# Fitting a minibinder to a Halobacterium DUF7529 protein

How can a small helical protein cover a surface where oily and charged groups lie side by side? This site, on a DUF7529 family protein from Halobacterium, mixes aromatic and aliphatic side chains with lysines and aspartates. A binder must bury the former without stranding the latter away from water or a partner.

Target sequence, possibly a single domain: MPEEPAPGDDDPLPEEQADVQEREDRLDDMAANADEYKQSWKATLEDMHALAEQREAEGWDVLELVAGDTAPMGRDTNDDDGEFGLSYVVGAEDAEAFREVVEAGEFPVYDVYRQTQMGHVFIVTELRDPGTEQVVFIAGAYVQRDEKMCAYTAREEGEMYTHVRKLDGTKLAVVRHDATRSSSRTPTGCPTSPRAGSATRRRPESAARRAESVS

Starting binder, 67 residues: SEDLSALMFMLSIGHRQDPEVAAALVRRYRGEFSGEDRKELAEFVRFLASKNPKFRELVRDFLEEFQ

Folding the sequences together gives this model.
């Protein structure tokens, strides 16, 4: 550790103790990047719509949700009995539609489509129930660094969960998945099939794993 | 609207990492929305404020406007 000549601290405090100028610089940087963030989000929503159209053409009943907030949840930071994974918060209209769909199905099949840009993950989660021929897509985005513990735990446990909530915190559903590495596609075309080792491993022997609904 | 969705996305990612910048975004763009879009923004800001007390203090005046 050759850094001892420096003040030798972990320095979160001074973050350059964000003096006024540094704070104003960060604001200018975020504002300057706002168009890029908006474009990446728009591309994510367009990709979700294209996936939904494809599933409709294949005969599925499709619901699209747009999360206002997406958060990776680690085992040590949640109070859901270790149900780590991604938590999506949706608005009231989407919540009502989702409640009806999740009440009717179990959604055992899980895929994700993700892209990392500007240190953020833009994601579309696909939940399918072949028994009812229903598909739910959820678009979200979160800071890439925040997924570290959740991704590590999912690889260790071989499972993870998708949580859907309302803005008031009401839990709408918790759906269990066999955890795999996500695979991603660029938003310039229809997403390709996920690669081997992604969440698309459809486990023939795993009928005991079922989607859970929390209302 | 797409503009509202984009702002909400930026607030979602920013309110924890830099609540002062997130609050400044609220102040900068709140005049661009009216009617139902403005109500939706207020509900979302209230949700984020419930998760981060520092952000809540910084947006208190905005939230009181919708009481």
């Amino acid at each position: 550790m050759p850094e001892e000549p420096a003040p030798g601290d972990d320095d979160p405090l001074p973050e350059e103790q964000a003096d006024v100028q540094e704070r104003e610089d960060r604001l200018d940087d975020m504002a300057a990047n706002a168009d890029e963030y908006k474009q990446s989000w728009k591309a994510t929503l367009e990709d979700m719509h294209a996936l939904a159209e494809q599933r409709e053409a294949e005969g599925w009943d499709v619901l699209e949700l747009v999360a206002g907030d997406t958060a990776p949840m680690g085992r040590d930071t949640n109070d859901d009995d270790g149900e780590f994974g991604l938590s999506y918060v949706v608005g009231a209209e989407d919540a009502e539609a989702f409640r009806e769909v999740v009440e009717a199905g179990e959604f055992p099949v899980y895929d994700v489509y993700r892209q990392t840009q500007m240190g953020h993950v833009f994601i579309v989660t696909e939940l399918r129930d072949p028994g009812t021929e229903q598909v739910v897509f959820i678009a979200g985005a979160y800071v890439q660094r925040d997924e570290k513990m959740c991704a590590y735990t999912a690889r260790e446990e071989g499972e993870m969960y998708t949580h859907v909530r309302k803005l008031d915190g009401t839990k709408l559903a918790v759906v269990r998945h066999d955890a795999t590495r996500s695979s991603s596609r660029t938003p310039t075309g229809c997403p390709t099939s996920p690669r081997a080792g992604s969440a698309t491993r459809r486990r023939p022997e795993s009928a005991a794993r079922r989607a859970e609904s929390v209302s | 609207s797409e503009d509202l969705s984009a702002l909400m996305f930026m607030l979602s990612i920013g309110h924890r990492q830099d609540p002062e910048v997130a609050a400044a975004l609220v102040r900068r763009y709140r005049g661009e929305f009216s009617g139902e879009d403005r109500k939706e923004l207020a509900e979302f800001v209230r949700f984020l404020a419930s998760k981060n007390p520092k952000f809540r203090e910084l947006v208190r005046d905005f939230l009181e406007e919708f009481q």

All structures and binding outcomes here are computational estimates, and none has been measured. Each variant is made from and compared with the working design, the best so far. Swaps always name binder residues.

## 1. Met8→Leu + Met10→Gln

Problem: In the binder's first helix, Met8 grazes target Gly68, and Met10 rests against target Ala34 and Tyr37. How does Met8→Leu + Met10→Gln look for binding?

Solution: Poor; predicted binding deteriorates sharply, and the starting design stays. No reliable complex emerges. A polar amide may suit the Ala34–Tyr37 patch badly, but either swap could be responsible.

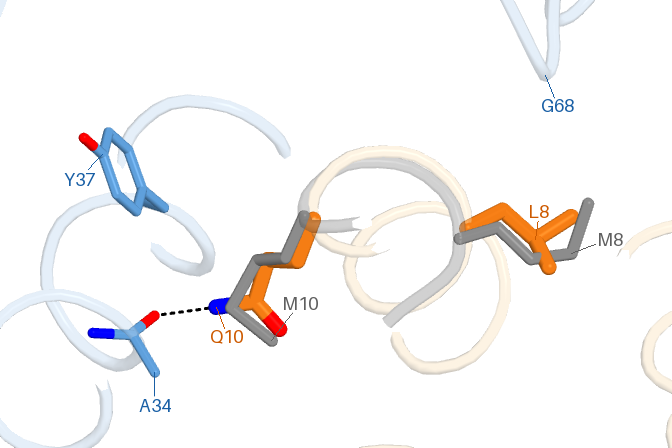
Met8→Leu + Met10→Gln beside target Ala34, Tyr37 and Gly68, with old side chains gray, new ones orange and target residues blue. The close-ups each come from a single predicted structure, whose polar contacts are dashed; only those that persist from model to model count as bonds in the text.

## 2. Met8→Phe

Problem: Met8 makes only glancing contact with target Gly68. Is the Met8→Phe variant predicted to hold onto the target as well as before?

Solution: Yes, and even better, so it becomes the working design. Phe8 settles against Gly68. Glycine has no side chain, and a flat ring probably covers its exposed backbone well.

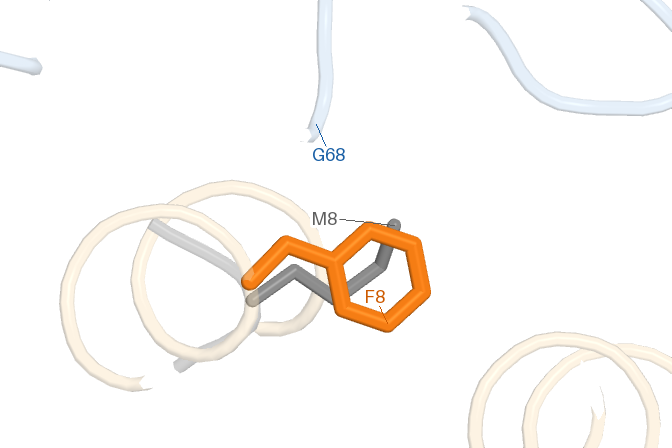
Met8→Phe beside target Gly68.

## 3. Met10→Val

Problem: Met10 now leans on target Ala34. By your best estimate, does Met10→Val strengthen, weaken or preserve binding?

Solution: It weakens binding, by this estimate, and is dropped. Val10 touches target Met30, Ala34 and Tyr37, but hydrogen bonds from binder Ser5 to target Trp41 and binder Ser12 to target Asp69 disappear. Valine branches close to the backbone and may seat the helix differently.

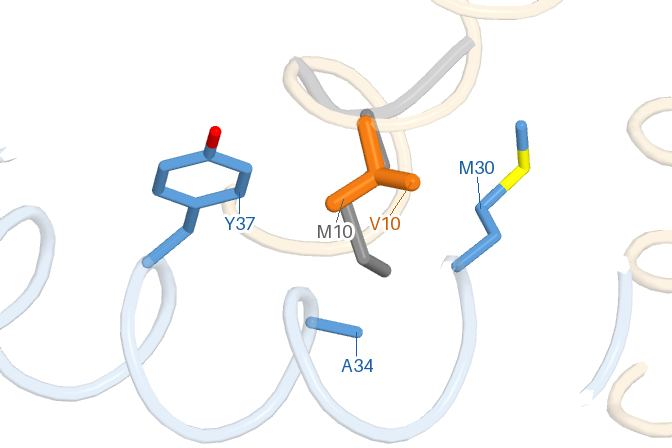
Met10→Val with target Met30, Ala34 and Tyr37.

## 4. Glu43→Phe + Lys51→Val

Problem: In the third helix, Glu43 brushes target Leu167, and Lys51 now only skims target Asp69. What would you expect from Glu43→Phe + Lys51→Val?

Solution: Expect much weaker binding, and no convincing bound arrangement. The ring may be too bulky, or Asp69 may miss a nearby positive charge; the pair cannot distinguish these. Neither swap is kept.

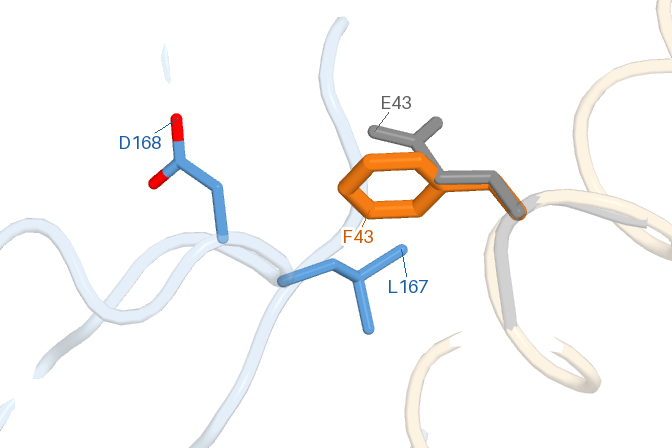
Glu43→Phe near target Leu167 and Asp168, with the variant superimposed on the earlier design's pose.

## 5. Phe47→Tyr

Problem: Phe47, in the third helix, lies against target Asp69, Val89 and Leu167. How does Phe47→Tyr look for binding?

Solution: Unremarkable, with predicted binding about unchanged, so Phe47 stays. Tyr47 retains these contacts and hydrogen-bonds to Asp69. However, binder Ser12 loses its bond to Asp69, and binder Glu20 its salt bridge to target Arg26. Gains and losses may cancel.

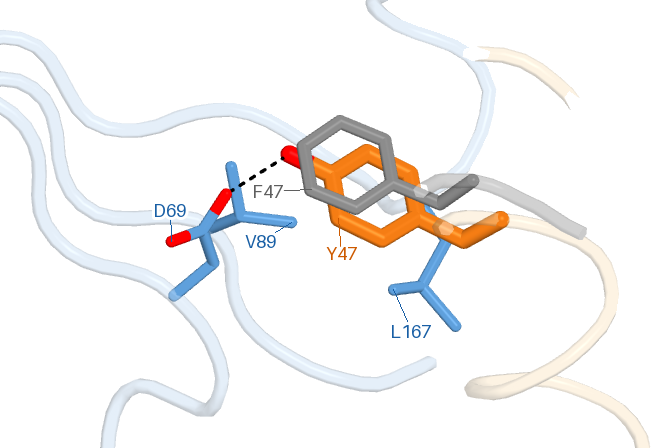
Phe47→Tyr with target Asp69, Val89 and Leu167.

## 6. Phe47→Gln

Problem: The same ring spans target Asp69, Val89 and Leu167. Is the Phe47→Gln variant predicted to hold on as well as before?

Solution: No, it holds on far less well in the prediction and is discarded. Its placement on the target is uncertain. Since tyrosine is tolerated, the likely trouble is losing the broad ring that covers Val89 and Leu167.

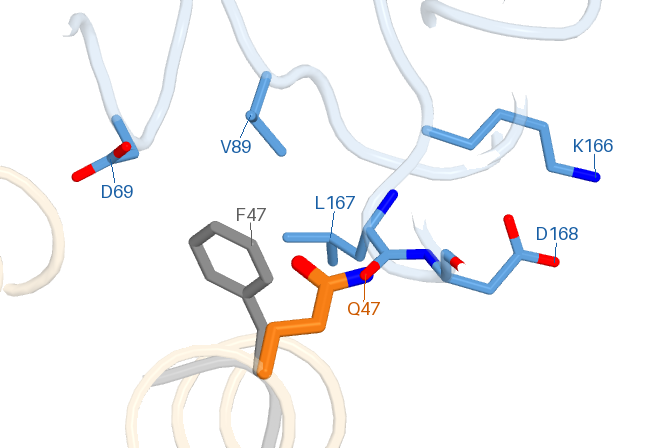
Phe47→Gln, overlaid on the earlier design's pose, near target Asp69, Val89 and Leu167.

## 7. Ala24→Arg

Problem: Ala24, in the second helix, touches target Leu27. Would you estimate that Ala24→Arg strengthens, weakens or preserves binding?

Solution: It strengthens binding, by this estimate, and joins the working design. Yet Arg24 finds no consistent target partner. Binder Glu2 and Ala6 gain contacts with target Leu45 and Trp41 respectively, while binder Glu20 loses its salt bridge to target Arg26. These shifts do not clearly explain the gain.

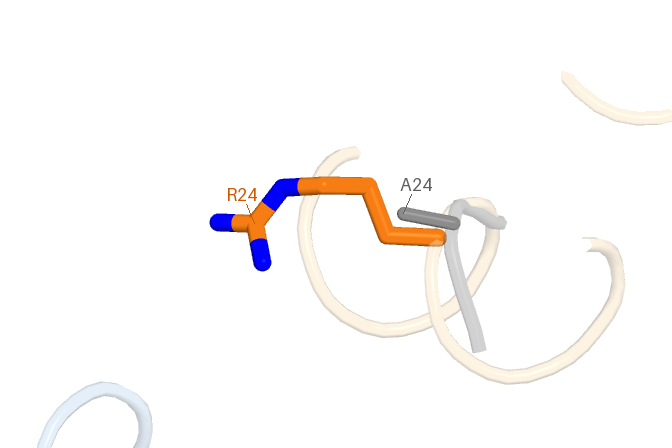
Ala24→Arg, with the old binder superimposed on the new pose and no target residue near enough to draw.

## 8. Ala6→Glu + Glu43→Ile

Problem: Ala6, in the first helix, meets target Lys38 and Trp41, while Glu43 lies against target Leu167. What would you expect from Ala6→Glu + Glu43→Ile?

Solution: Expect much stronger binding; both swaps enter the working design. Glu6 forms salt bridges with target Lys38 and Lys42. Ile43 contacts target Leu167 and Asp168, and binder Glu40 gains a hydrogen bond to the backbone of target Ala92. Pairing with the lysines and removing an acid beside Asp168 could both help, so neither swap earns sole credit.

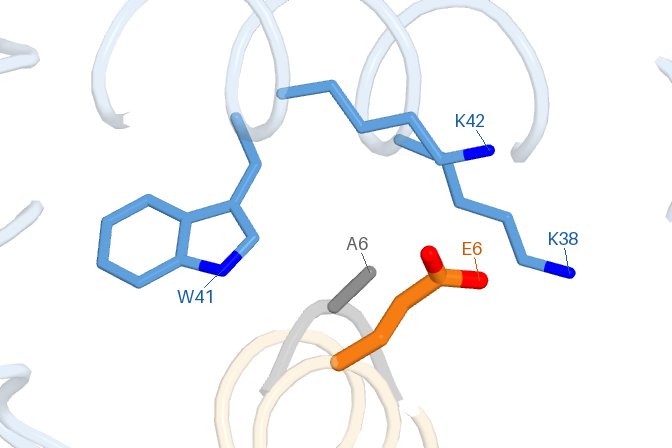
Ala6→Glu with target Lys38, Trp41 and Lys42.

## 9. Val21→Ile

Problem: Val21, in the second helix, rests on target Met30. How does Val21→Ile look for binding?

Solution: Unremarkable; computed binding is essentially level, and Val21 remains. Ile21 keeps Met30 and also reaches target Arg26. This spot seems to have room for another carbon without rewarding it.

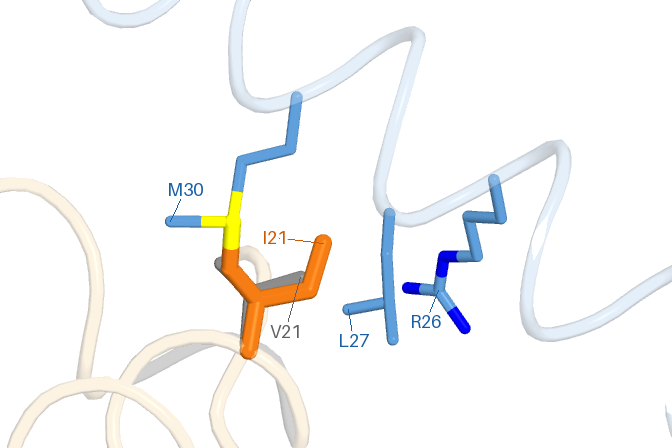
Val21→Ile with target Arg26, Leu27 and Met30.

## 10. Ser5→Leu + Glu40→Val

Problem: Ser5, in the first helix, grazes target Trp41 and Val66. Glu40, in the third, touches target Leu167 and hydrogen-bonds to the target's Ala92 backbone. Is the Ser5→Leu + Glu40→Val variant predicted to hold on as well?

Solution: No, its predicted hold is far weaker, and it is set aside. Leu5 makes no lasting contact, and Val40 only brushes Leu167. Valine's side chain cannot hydrogen-bond, a plausible cost, though Leu5 may share the blame.

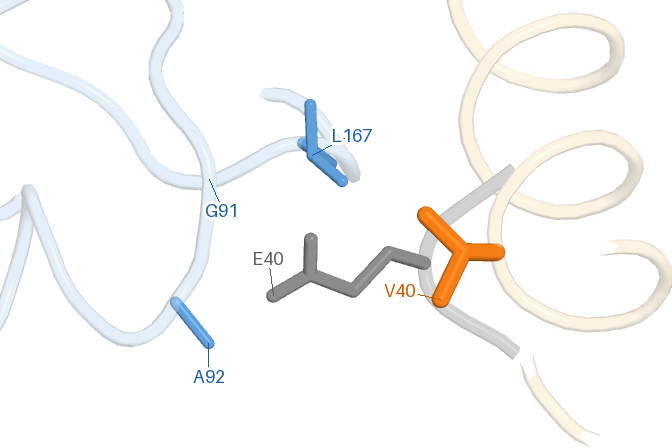
Glu40→Val with target Gly91, Ala92 and Leu167.

## 11. Phe9→Trp

Problem: Phe9, in the first helix, nestles among target Tyr37, Trp41, Phe122 and Ala141. What is your estimate: does Phe9→Trp strengthen, weaken or preserve binding?

Solution: It weakens binding greatly, by this estimate, so Phe9 stays. Trp9 keeps those neighbours and adds target Lys38. But binder Glu6 loses target Lys42, and binder Met10 loses target Ala34 and Tyr37. The larger ring probably displaces its own helix.

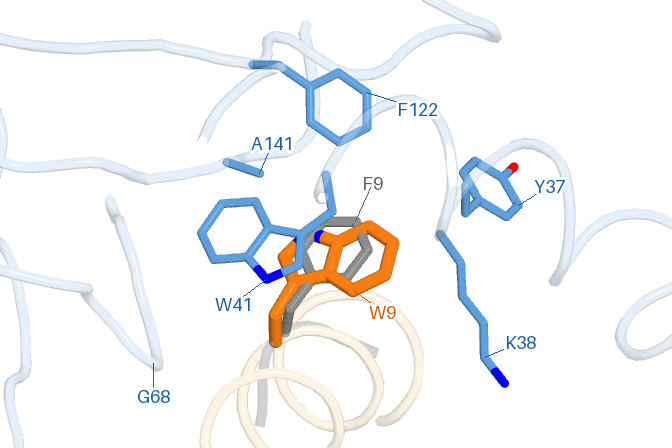
Phe9→Trp among target Tyr37, Lys38, Trp41, Phe122 and Ala141.

## 12. Phe8→Met

Problem: Phe8 now covers target Gly68 and Leu167. What would you expect from Phe8→Met?

Solution: Expect far weaker binding; the working design keeps Phe8. Met8 retains Gly68 but not Leu167. The binder's Glu6, Glu40 and Phe44 also lose their respective links to target Lys42, Ala92 and Val89. Together with variant 2, this suggests the ring steadies the wider interface.

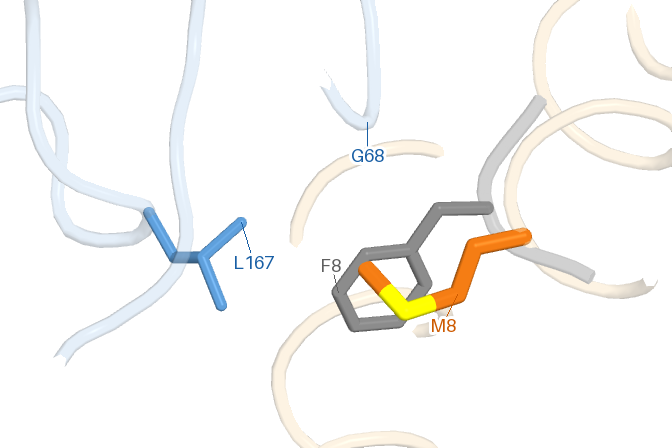
Phe8→Met beside target Gly68 and Leu167.

## 13. Phe9→Ala + Leu48→Val

Problem: Phe9 occupies the target's Tyr37, Trp41, Phe122 and Ala141 pocket, while Leu48, in the third helix, skims target Asp69. How does Phe9→Ala + Leu48→Val look for binding?

Solution: Poor; predicted binding falls steeply, and neither swap is retained. Ala9 reaches Tyr37 and Trp41 but misses Phe122 and Ala141, and Val48 has no regular target contact. Salt bridges from binder Glu6 to target Lys42 and binder Arg16 to target Asp146 also vanish. An underfilled pocket is a likely cause, although Val48 may contribute.

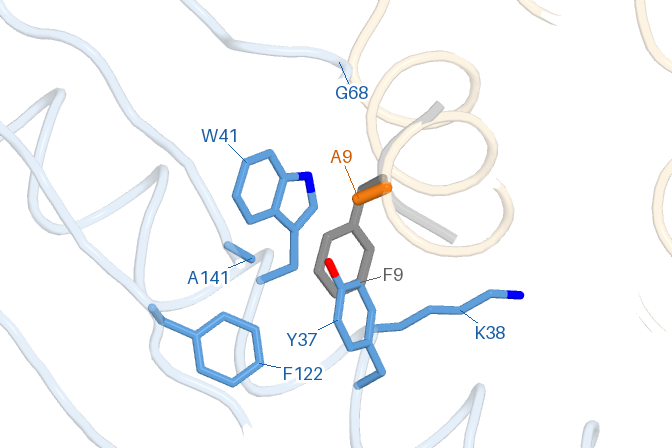
Phe9→Ala among target Tyr37, Trp41, Phe122 and Ala141.

## 14. Glu6→Pro

Problem: Glu6 lies along target Lys38 and pairs with its charge and that of target Lys42. Is the Glu6→Pro variant predicted to hold on as well?

Solution: No, the modelled hold is much weaker, so Glu6 remains. Pro6 still touches Lys38, but the salt bridges go, as does binder Glu40's bond to target Ala92. The lost charge probably matters, though proline may also distort the helix.

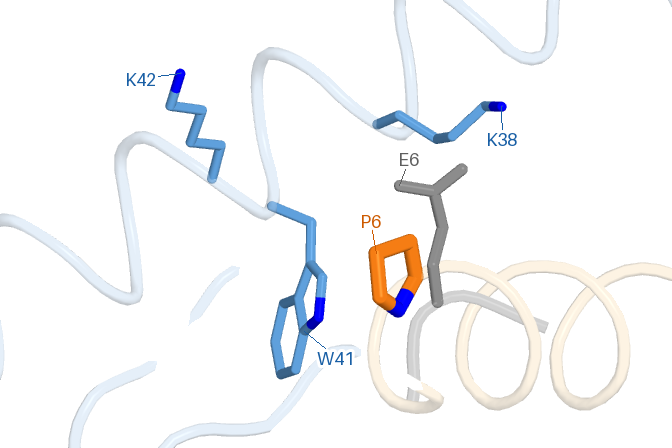
Glu6→Pro with target Lys38, Trp41 and Lys42.

## 15. Glu6→Tyr + Phe8→Leu

Problem: Glu6 bridges target Lys38 and Lys42, and Phe8 contacts target Gly68 and Leu167. Would you estimate that Glu6→Tyr + Phe8→Leu strengthens, weakens or preserves binding?

Solution: It weakens binding severely, by this estimate, and is dropped. No dependable complex is modelled. Losing the acid or the flat ring could each hurt, in line with variants 14 and 12.

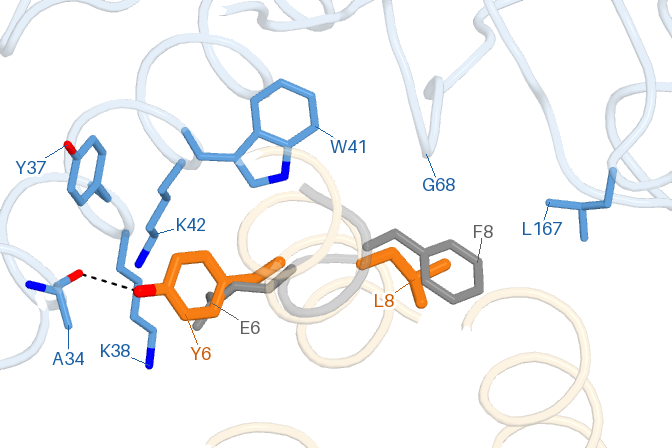
Glu6→Tyr + Phe8→Leu near target Lys38, Lys42, Gly68 and Leu167.

## What this target wants

The best design is variant 8, carrying Ala6→Glu + Met8→Phe + Ala24→Arg + Glu43→Ile. Its interface is confidently modelled, and its predicted binding far exceeds the starting design's.

Final binder: SEDLSELFFMLSIGHRQDPEVAARLVRRYRGEFSGEDRKELAIFVRFLASKNPKFRELVRDFLEEFQ

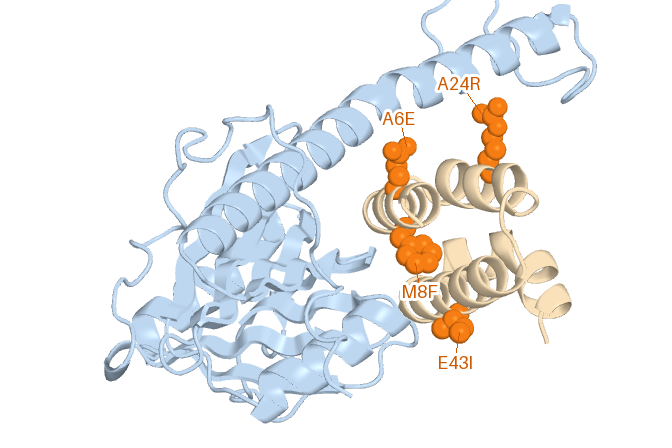
The whole final complex, with the target pale blue, the binder pale orange and side chains changed from the start as orange spheres.

The predictions favor a nonpolar core carried by the first and third helices. That means phenylalanine at binder position 8 over target Gly68, phenylalanine at 9 in the aromatic pocket, methionine at 10 against target Ala34 and Tyr37, and phenylalanine or tyrosine at 47 beside target Val89. Binder Ile13 and Phe44 extend this core but are not varied. Valine and isoleucine serve about equally at 21.

Around the core, the predictions favor glutamate at 6 facing target Lys38 and Lys42, together with isoleucine at 43 beside target Leu167. Glu40's bond to the target backbone also looks worth keeping. Arginine is favored at 24 and pairs with target Asp28 in the final model, although that bridge is not seen when the swap is first made.

The predictions argue against removing the rings at 8 or 47, resizing the ring at 9, or placing valine at 10 or proline at 6. An added local contact is no assurance of better predicted binding, especially when others are lost nearby.